Shaping a nanobody against a sigma-70 domain protein

The target, an RNA polymerase sigma-70 domain-containing protein from Bacillaceae: MQSLNYEDQALWARWKEWKDPAAGDDLMRRYMPLVTYHVGRISIGLPKSVHKEDLISLGMLGLYDALEKFDPGRDLKFDTYASFRIRGAIIDGLRKEDWLPRTSREKKKK

The starting nanobody: QVQLVESGGGVVQTGDSLMLSCTVSGHVDGPNGMGWFRQTPRKQREFVAAIEIYLGEPIYGNSVKGRFTVSRDNAKNMVYLRMNSLKPEDTAVYFCAVITLGDGDDDDNGFSAYWGQGTQVTVSS

Backbone model:
């Protein structure tokens, strides 16, 4: 991987070191296309009753969680880490709505 | 209870290939991925590779991309890690994992997972 550009390094420093809400908002906006991309891919096999807006909301929760938990010192690019968390959040949300096959979904007596 | 049992570790030379396998038994509620992490004595556990459950896509850490391949055999409930062009820096204990993200602890590597006991891979110069 190439080094982060100067603007990216500054945004990440403000977010991770200072918990600057404006930096968090900027990072969310910068990585929103990643959420949209994964929603598009996941939505192909879903019924029309599943709205993309709902998937985007789930994906945004996943992206925010990735911003909170990402450690820049790891051997993993943020795009890769965030993609996994975005998809995971969408999939977990879909499971709660019984849209996906699961071995344990028959145990729903709650 | 989920159980994860790794095999295939050993001592090899720089440039060699090695294949790790993991048998997954028992039940996991809401899995998000299956894959591999590794740990050296002085470092925290790091992500190596995983297969995302829904789309079946492989995901790789930066240092292993292009050299390692993760795959699975759904019929046998196994996950594999084929490691090519091994380097001394790949020396580590390799852990099989089922990644859950929603149920786990967020403490040590940004992932929540069920872990195996690990298998040692040592790459000599």
């Amino acid at each position: 991987m190439q080094s982060l550009n100067y603007e990216d390094q500054a945004l990440w420093a403000r977010w991770k070191e200072w918990k600057d809400p404006a930096a968090g908002d900027d990072l969310m906006r910068r990585y929103m296309p990643l959420v949209t991309y994964h929603v598009g891919r996941i939505s192909i096999g879903l019924p029309k009753s599943v709205h993309k807006e709902d998937l985007i909301s789930l994906g945004m929760l996943g992206l925010y969680d990735a911003l909170e938990k990402f450690d820049p010192g790891r051997d993993l690019k943020f795009d890769t880490y965030a993609s996994f968390r975005i998809r995971g959040a969408i999939i977990d949300g879909l499971r709660k709505e019984d849209w996906l096959p699961r071995t344990s979904r028959e145990k729903k007596k709650k | 209870q989920v159980q994860l049992v790794e095999s295939g570790g050993g001592v090899v030379q720089t440039g060699d290939s090695l294949m790790l396998s993991c048998t997954v038994s028992g039940h996991v509620d809401g899995p998000n991925g299956m894959g591999w992490f590794r740990q050296t004595p002085r470092k925290q556990r790091e992500f190596v590779a995983a297969i995302e459950i829904y789309l079946g896509e492989p995901i790789y850490g930066n240092s292993v991309k292009g050299r390692f391949t993760v795959s699975r055999d759904n019929a046998k409930n196994m996950v594999y890690l084929r490691m090519n062009s091994l380097k001394p820096e790949d020396t580590a204990v390799y852990f099989c994992a089922v990644i859950t993200l929603g149920d786990g602890d967020d403490d040590d590597n940004g992932f929540s997972a069920y872990w195996g006991q690990g298998t040692q891979v040592t790459v000599s110069s």

The target's site is mostly helical. One stretch carries Tyr37, His38, Arg41 and Ile42, and another runs from Thr80 through Tyr81, Phe84, Arg87, Gly88, Ile91 and Asp92 to Arg95. A neighbouring loop presents Phe70, Asp71, Arg74, Asp75 and Leu76.

Residues are numbered sequentially along each chain, without an antibody scheme. Replaced residues always belong to the binder, and the partners they touch belong to the target. Each variant is made from the best design so far and compared with it, and only improvements carry forward. All structures and binding effects here are computed, not measured.

1. What follows from Gly30 to Asp, Gly102 to Ala and Phe111 to Glu? Gly30 in CDR1 hydrogen-bonds through its backbone to target Arg95. In CDR3, Gly102 grazes Asp92, while Phe111 rests against Leu76, Tyr81 and Phe84. The variant is predicted to weaken binding. The pose shifts, Asp30 meets Ser104, Ala102 skims Lys69 and Arg85, and Glu111 finds no lasting partner. A carboxylate probably suits the hydrophobic patch poorly, though any of the replacements could contribute.

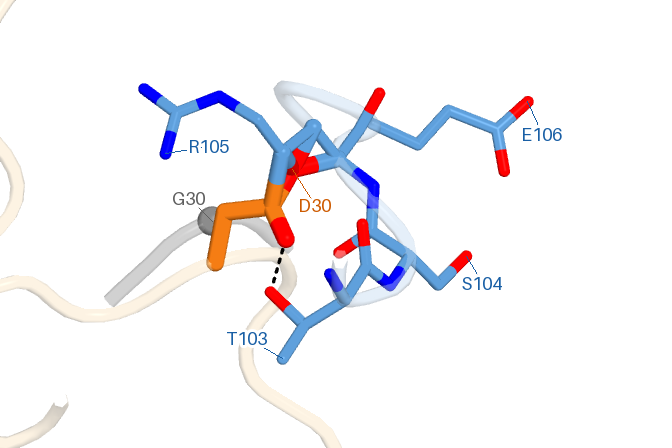
Gly30 to Asp near target Thr103, Ser104 and Arg105, with the old binder overlaid on the new pose, the old residue gray, the new orange and the target blue. In every panel, a dashed line is a polar contact in that particular model; some don't hold up in repeat predictions, and the text doesn't count them.

2. How do Tyr54 to Leu and Asp108 to Lys fare? Tyr54 in CDR2 touches target Ile42, Ile91 and Leu100, and the backbone of Asp108 in CDR3 bonds to Arg74. The modelled interaction gets weaker. Leu54 keeps the isoleucines but misses Leu100, and Lys108 only brushes Lys69 and Arg74. Shorter reach and a positive charge among positive neighbours are both plausible costs.

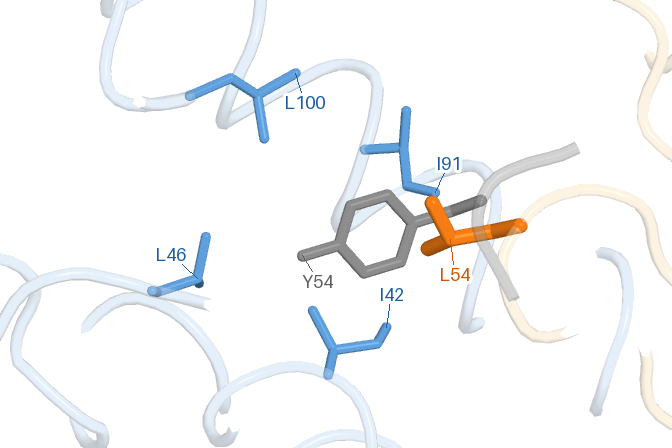
Tyr54 to Leu beside target Ile42, Ile91 and Leu100.

3. What about Asn109 to Asp with Phe111 to Trp? Asn109 lies against target Arg74 and bonds to it through the backbone, while Phe111 covers Leu76, Tyr81 and Phe84. This pair underperforms in silico. Asp109 hardly reaches Arg74, and Trp111 sits against Arg74, Asp75, Leu76 and Tyr81, away from Phe84. The binder moves and CDR1 loses hydrogen bonds to Asp92 and Arg95, so the cost may come from this combination's altered pose.

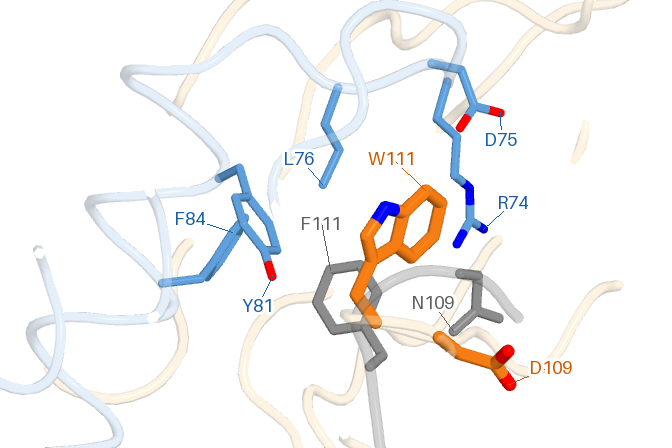
Phe111 to Trp and Asn109 to Asp with target Arg74, Asp75, Leu76, Tyr81 and Phe84.

4. Where do Ile99 to Leu and Gly110 to Met lead? Both are in CDR3, where Ile99 touches target Phe84 and Gly110 offers backbone hydrogen bonds to Tyr81 and Arg85. The pair is predicted to strengthen binding, and both replacements carry forward. Leu99 stays on Phe84. Met110 keeps the backbone bonds and adds packing against Phe70, Asp71, Arg74 and Tyr81. Its flexible side chain probably fills space that glycine leaves empty, although Leu99 may help too.

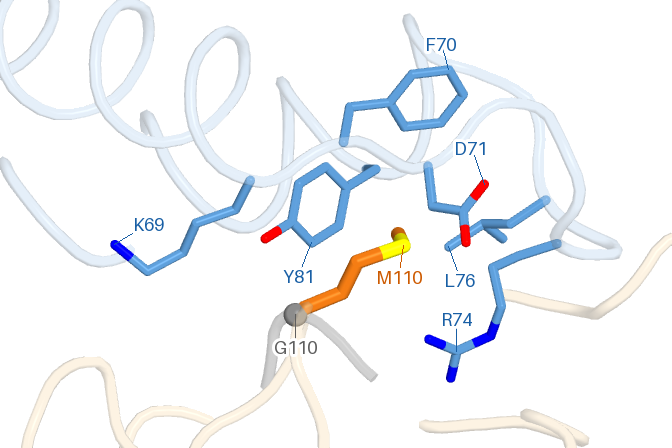
Gly110 to Met among target Phe70, Asp71, Arg74 and Tyr81.

5. What comes of Gly30 to Asn and Ile59 to Phe? Gly30 has its backbone bond to target Arg95, and Ile59 in CDR2 leans on Phe84. The variant outperforms in silico and becomes the best design so far. Asn30 gives up the bond and only grazes Asp92 and Arg95, whereas Phe59 covers both Thr80 and Phe84. The broader aromatic contact is the likelier benefit, but the replacements are not tested apart.

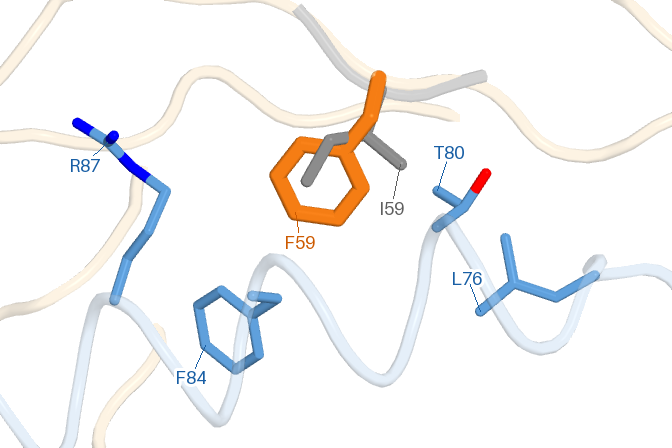
Ile59 to Phe near target Leu76, Thr80, Phe84 and Arg87.

6. How does the interface respond to Gly33 to Ala and Leu101 to Ala? Gly33 in CDR1 just reaches target Phe84. Leu101 in CDR3 lies across Phe84, Arg85, Gly88 and Ala89, with a backbone bond to Arg85. Predicted binding weakens. Ala33 now rests on Phe84, but Ala101 touches only Asp92, and binder Asn32 loses Phe84 and Asp92. The small Gly88 and Ala89 leave a shallow stretch of helix that alanine is probably too short to cover.

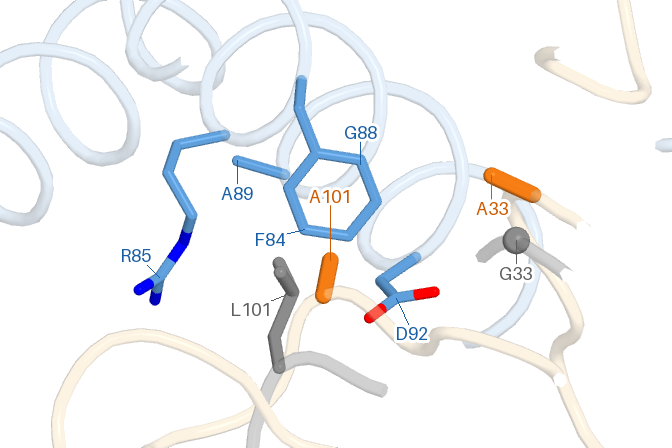
Leu101 to Ala and Gly33 to Ala with target Phe84, Arg85, Gly88, Ala89 and Asp92.

7. What happens with Pro31 to Glu and Met110 to Phe? The backbone of Pro31 in CDR1 bonds to target Arg95, and Met110 nestles among Phe70, Asp71, Arg74 and Tyr81. The modelled interaction gets far weaker. No reliable pose emerges, so contacts cannot explain the result. A rigid ring may not fit where methionine bends, or CDR1 may need proline's stiffness.

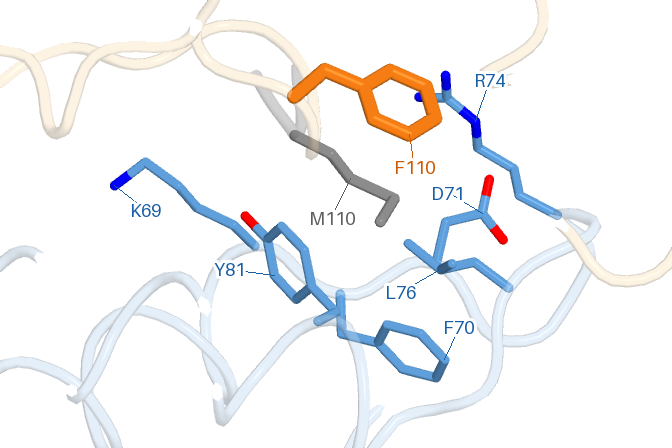
Met110 to Phe, overlaid on the earlier pose, near target Phe70, Asp71, Arg74 and Tyr81.

8. What do Asn30 to Arg, Leu55 to Pro and Leu101 to Phe do together? Asn30 skims target Asp92 and Arg95, Leu55 in CDR2 touches Arg41, and Leu101 spans Phe84, Arg85, Gly88 and Ala89. In silico, the combination underperforms. Arg30 forms a salt bridge with Asp92 but approaches the positive Lys96. Pro55 meets Arg87, Phe101 sits on Gly88 and Asp92, and binder Tyr54 loses Leu100. Charge repulsion or a proline-distorted CDR2 could be responsible, so this says little about Phe101 itself.

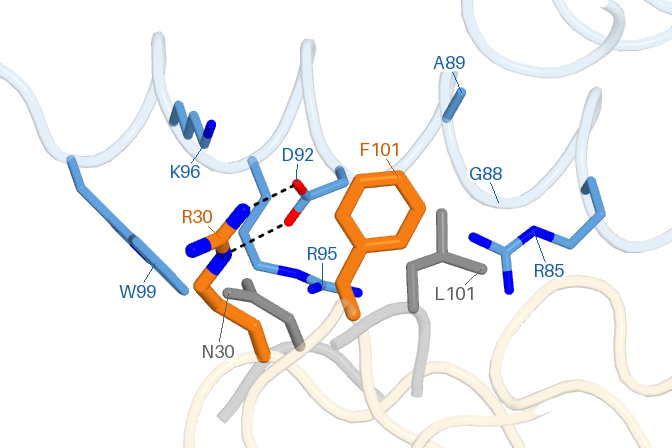
Leu101 to Phe and Asn30 to Arg near target Gly88, Asp92, Arg95 and Lys96.

9. What is the effect of Ile53 to Met, Leu99 to Tyr and Phe111 to Tyr? Ile53 in CDR2 grazes target Arg95, Leu99 touches Phe84, and Phe111 contacts Leu76, Tyr81 and Phe84. These are predicted to weaken binding greatly. In a shifted pose, Met53 has no stable contact and both tyrosines touch only Phe84. Extra bulk and hydroxyl groups around that ring may push the binder out of place.

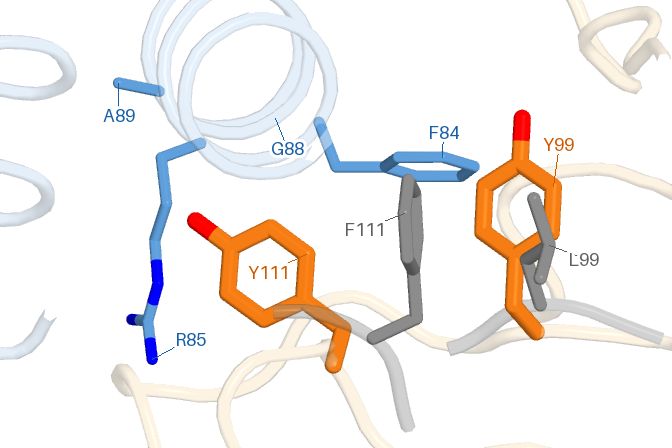
Phe111 to Tyr and Leu99 to Tyr near target Phe84, Arg85 and Gly88, with the old binder overlaid on the new pose.

10. And Asn32 to Tyr with Leu101 to Met? Asn32 in CDR1 touches target Phe84 and hydrogen-bonds to Asp92, while Leu101 covers Phe84, Arg85, Gly88 and Ala89. The computed interaction gets weaker. Tyr32 lies on Phe84 and Gly88 and bonds to Arg85, while Met101 keeps only Gly88 and Ala89. Binder Phe111 also loses Phe84. The new tyrosine may crowd a surface that CDR3 already uses.

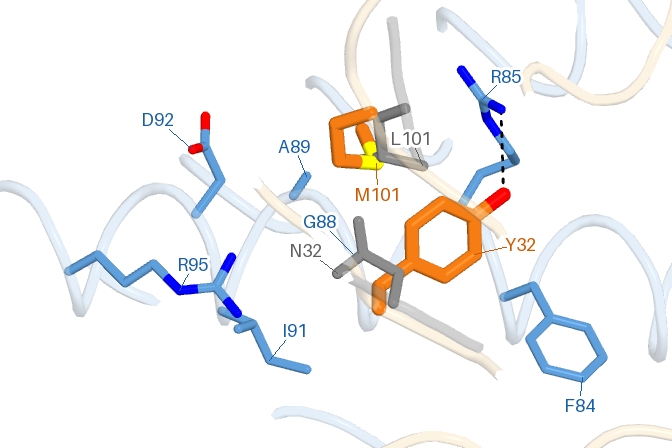
Leu101 to Met and Asn32 to Tyr along target Phe84, Arg85, Gly88 and Ala89.

11. How do Glu52 to Thr, Phe59 to Tyr and Leu101 to Ala compare? Glu52 in CDR2 forms a salt bridge with target Arg87, Phe59 covers Thr80 and Phe84, and Leu101 lies along the helix from Phe84 to Ala89. The variant underperforms by a wide margin in silico. Thr52 touches Phe84 and Arg87, Tyr59 adds Ser83, and Ala101 retains only Gly88. The lost charge pair and thinner helix coverage probably outweigh the added contacts.

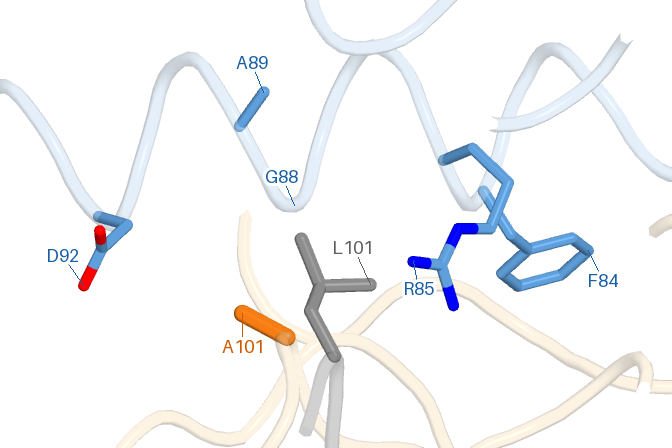
Leu101 to Ala beside target Phe84, Arg85, Gly88 and Ala89.

12. What results from Glu57 to Trp, Leu101 to Phe and Phe111 to Trp? Glu57 in CDR2 forms a salt bridge with target Arg41, Leu101 spans Phe84 to Ala89, and Phe111 sits on Leu76, Tyr81 and Phe84. The modelled interaction gets stronger, and all three carry forward. As the pose shifts, Trp57 spreads over Tyr37, His38, Arg41 and Arg87, and Phe101 covers Gly88, Ile91, Asp92 and Arg95. Trp111 keeps its predecessor's partners, and binder Asn30 gains a hydrogen bond to Arg95. Broad rings can pack against arginine as well as hydrophobic groups, which may repay the lost salt bridge. Phe101 and Trp111 each appear in an earlier losing variant, so context seems to matter.

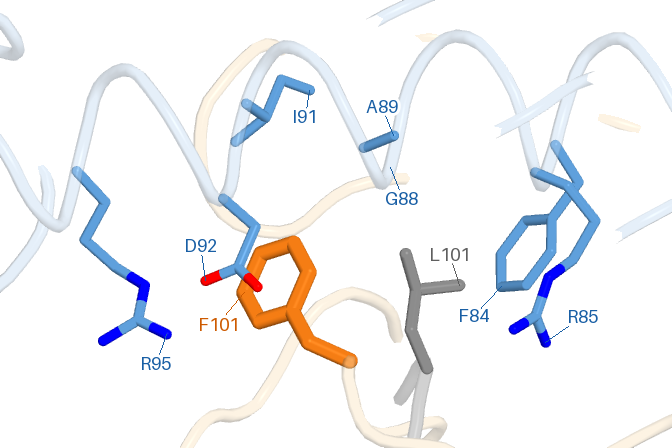
Leu101 to Phe with target Gly88, Ile91, Asp92 and Arg95.

13. Where do Trp57 to His and Leu99 to Tyr take the design? Trp57 touches target Tyr37, His38, Arg41 and Arg87, and Leu99 touches Phe84. Predicted binding becomes much weaker. The pose moves, His57 has no persistent partner, and Tyr99 remains on Phe84. Histidine may be too small and polar for this patch, and Tyr99 again accompanies a displaced binder.

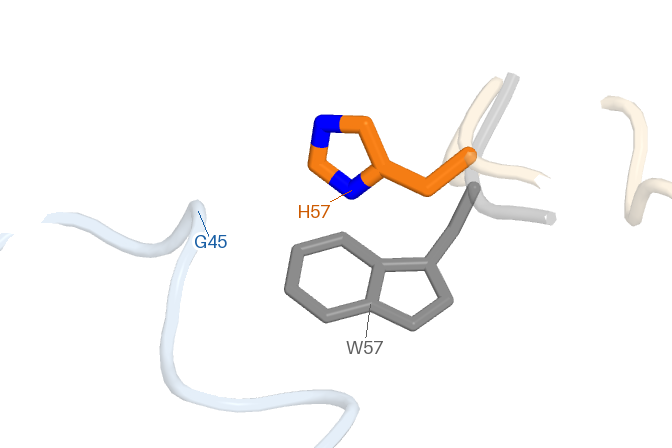
Trp57 to His near target Gly45, with the old binder overlaid on the new pose.

14. What about Phe59 to Trp and Gly102 to Ala? Phe59 now lies against target Ser83, Phe84 and Arg87, and Gly102 brushes Arg85. The pair is predicted to weaken binding sharply. With no dependable pose, the cause is uncertain: tryptophan may be too large here, or CDR3 may need glycine's backbone freedom.

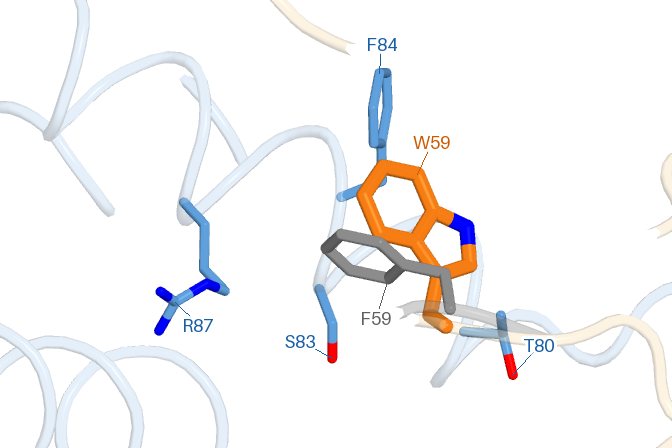
Phe59 to Trp, overlaid on the earlier pose, beside target Ser83, Phe84 and Arg87.

15. How do Glu52 to Lys, Phe101 to Arg and Asp103 to Asn play out? Glu52 pairs with target Arg87 and touches Ile91, Phe101 covers Gly88, Ile91, Asp92 and Arg95, and Asp103 in CDR3 grazes Lys69. This variant underperforms severely in silico and yields no trustworthy pose. Each replacement makes the binder more positive near basic target residues, so repulsion is a reasonable guess.

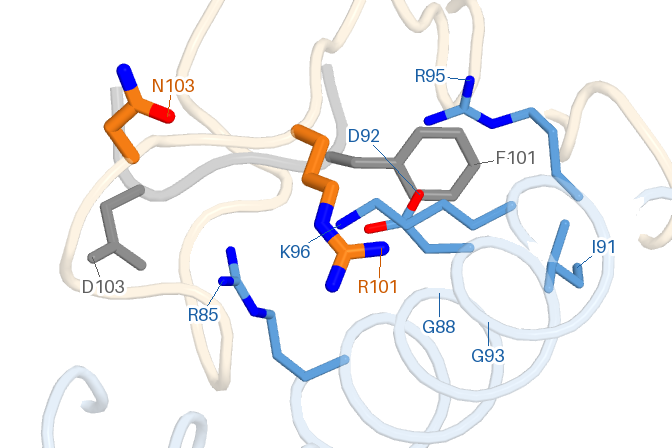
Phe101 to Arg and Asp103 to Asn, overlaid on the earlier pose, near target Arg85, Asp92 and Arg95.

16. What follows from Tyr54 to Asp, Phe101 to Lys and Met110 to Arg? Tyr54 contacts target Ile91, Arg95 and Leu100, Phe101 shares Ile91 and Arg95, and Met110 lies among Phe70, Asp71, Arg74 and Tyr81. The computed interaction gets much weaker, and the binder cannot be placed reliably. Charged groups are costly to bury and probably substitute poorly for these packing side chains.

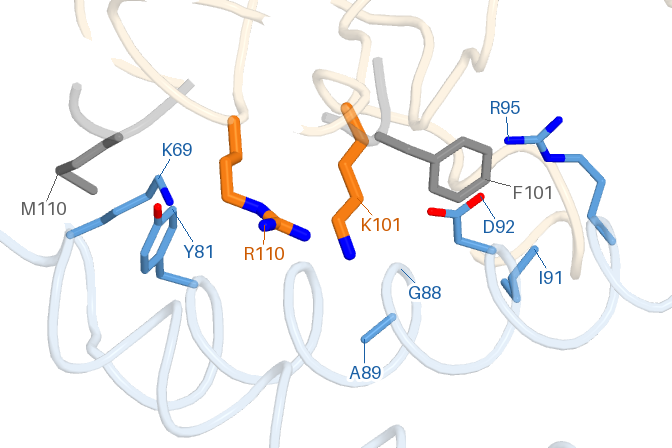
Met110 to Arg and Phe101 to Lys, overlaid on the earlier pose, near target Tyr81, Ile91 and Arg95.

17. What happens with Trp57 to Glu, Phe101 to Ile and Met110 to Gly? Trp57 covers the target patch around Tyr37 and Arg41, Phe101 spans Gly88 to Arg95, and Met110 packs between Phe70 and Tyr81. The set is predicted to weaken binding greatly. Glu57 forms salt bridges with Arg41 and Arg87, Ile101 keeps only Gly88 and Asp92, and Gly110 retains just the backbone bond to Tyr81. The charge pairs apparently cannot make up for so much lost packing.

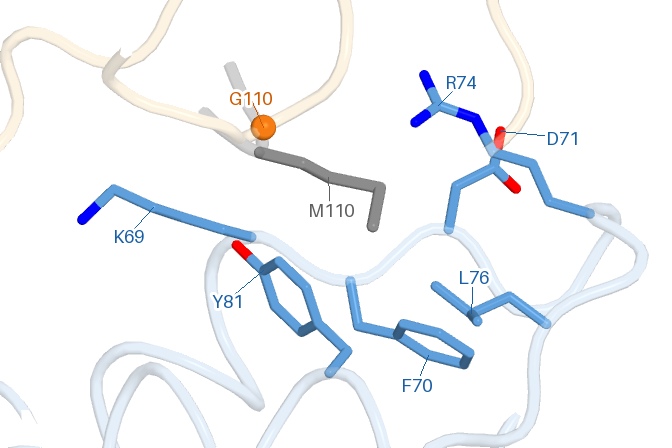
Met110 to Gly among target Phe70, Asp71, Arg74 and Tyr81.

18. What do Glu52 to Phe, Phe59 to His and Met110 to Trp bring? Glu52 pairs with target Arg87, Phe59 rests on Ser83, Phe84 and Arg87, and Met110 sits beside Phe70 and Tyr81. In silico, the variant underperforms heavily. No credible pose is available to explain it, though the missing salt bridge, a more polar ring at 59 and crowding at 110 are all candidates.

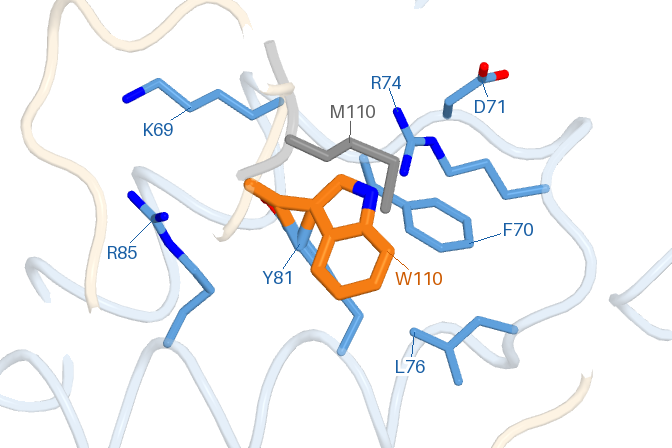
Met110 to Trp near target Phe70, Asp71, Arg74 and Tyr81.

The best design overall is variant 12, which has a confidently modelled interface and far outperforms the start in silico. It carries Gly30 to Asn, Glu57 to Trp, Ile59 to Phe, Ile99 to Leu, Leu101 to Phe, Gly110 to Met and Phe111 to Trp.

Its sequence: QVQLVESGGGVVQTGDSLMLSCTVSGHVDNPNGMGWFRQTPRKQREFVAAIEIYLGWPFYGNSVKGRFTVSRDNAKNMVYLRMNSLKPEDTAVYFCAVLTFGDGDDDDNMWSAYWGQGTQVTVSS

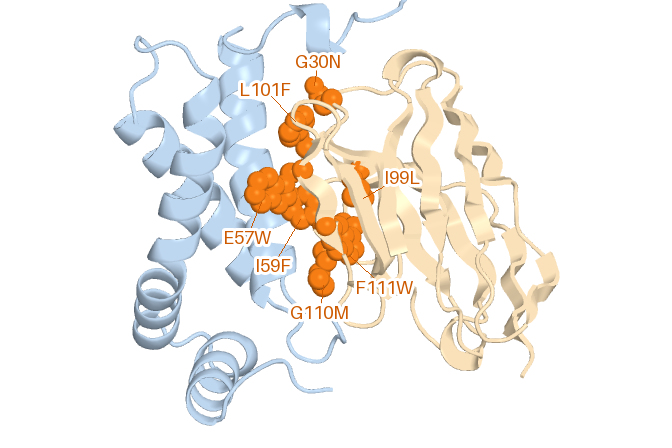
The whole final complex, with the target pale blue, the binder pale orange and the side chains that differ from the start as orange spheres.

What, then, does this target want? The predictions favor broad hydrophobic and aromatic coverage. Binder Phe59, Leu99 and Trp111 surround target Phe84, while binder Tyr54 and Phe101 cover target Ile91 and Arg95. Position 57 seems to want a large ring against target Tyr37, His38 and Arg41, and position 110 a flexible, nonpolar chain beside target Phe70 and Tyr81. An acid at binder position 52 appears worth keeping for target Arg87.

The predictions disfavor charged side chains at binder positions 54, 101, 110 and 111, alanine at 101 or 102, tyrosine at 99, rings at 110, and tyrosine, tryptophan or histidine at 59. Because every variant combines replacements, these preferences are inferences from the whole pattern.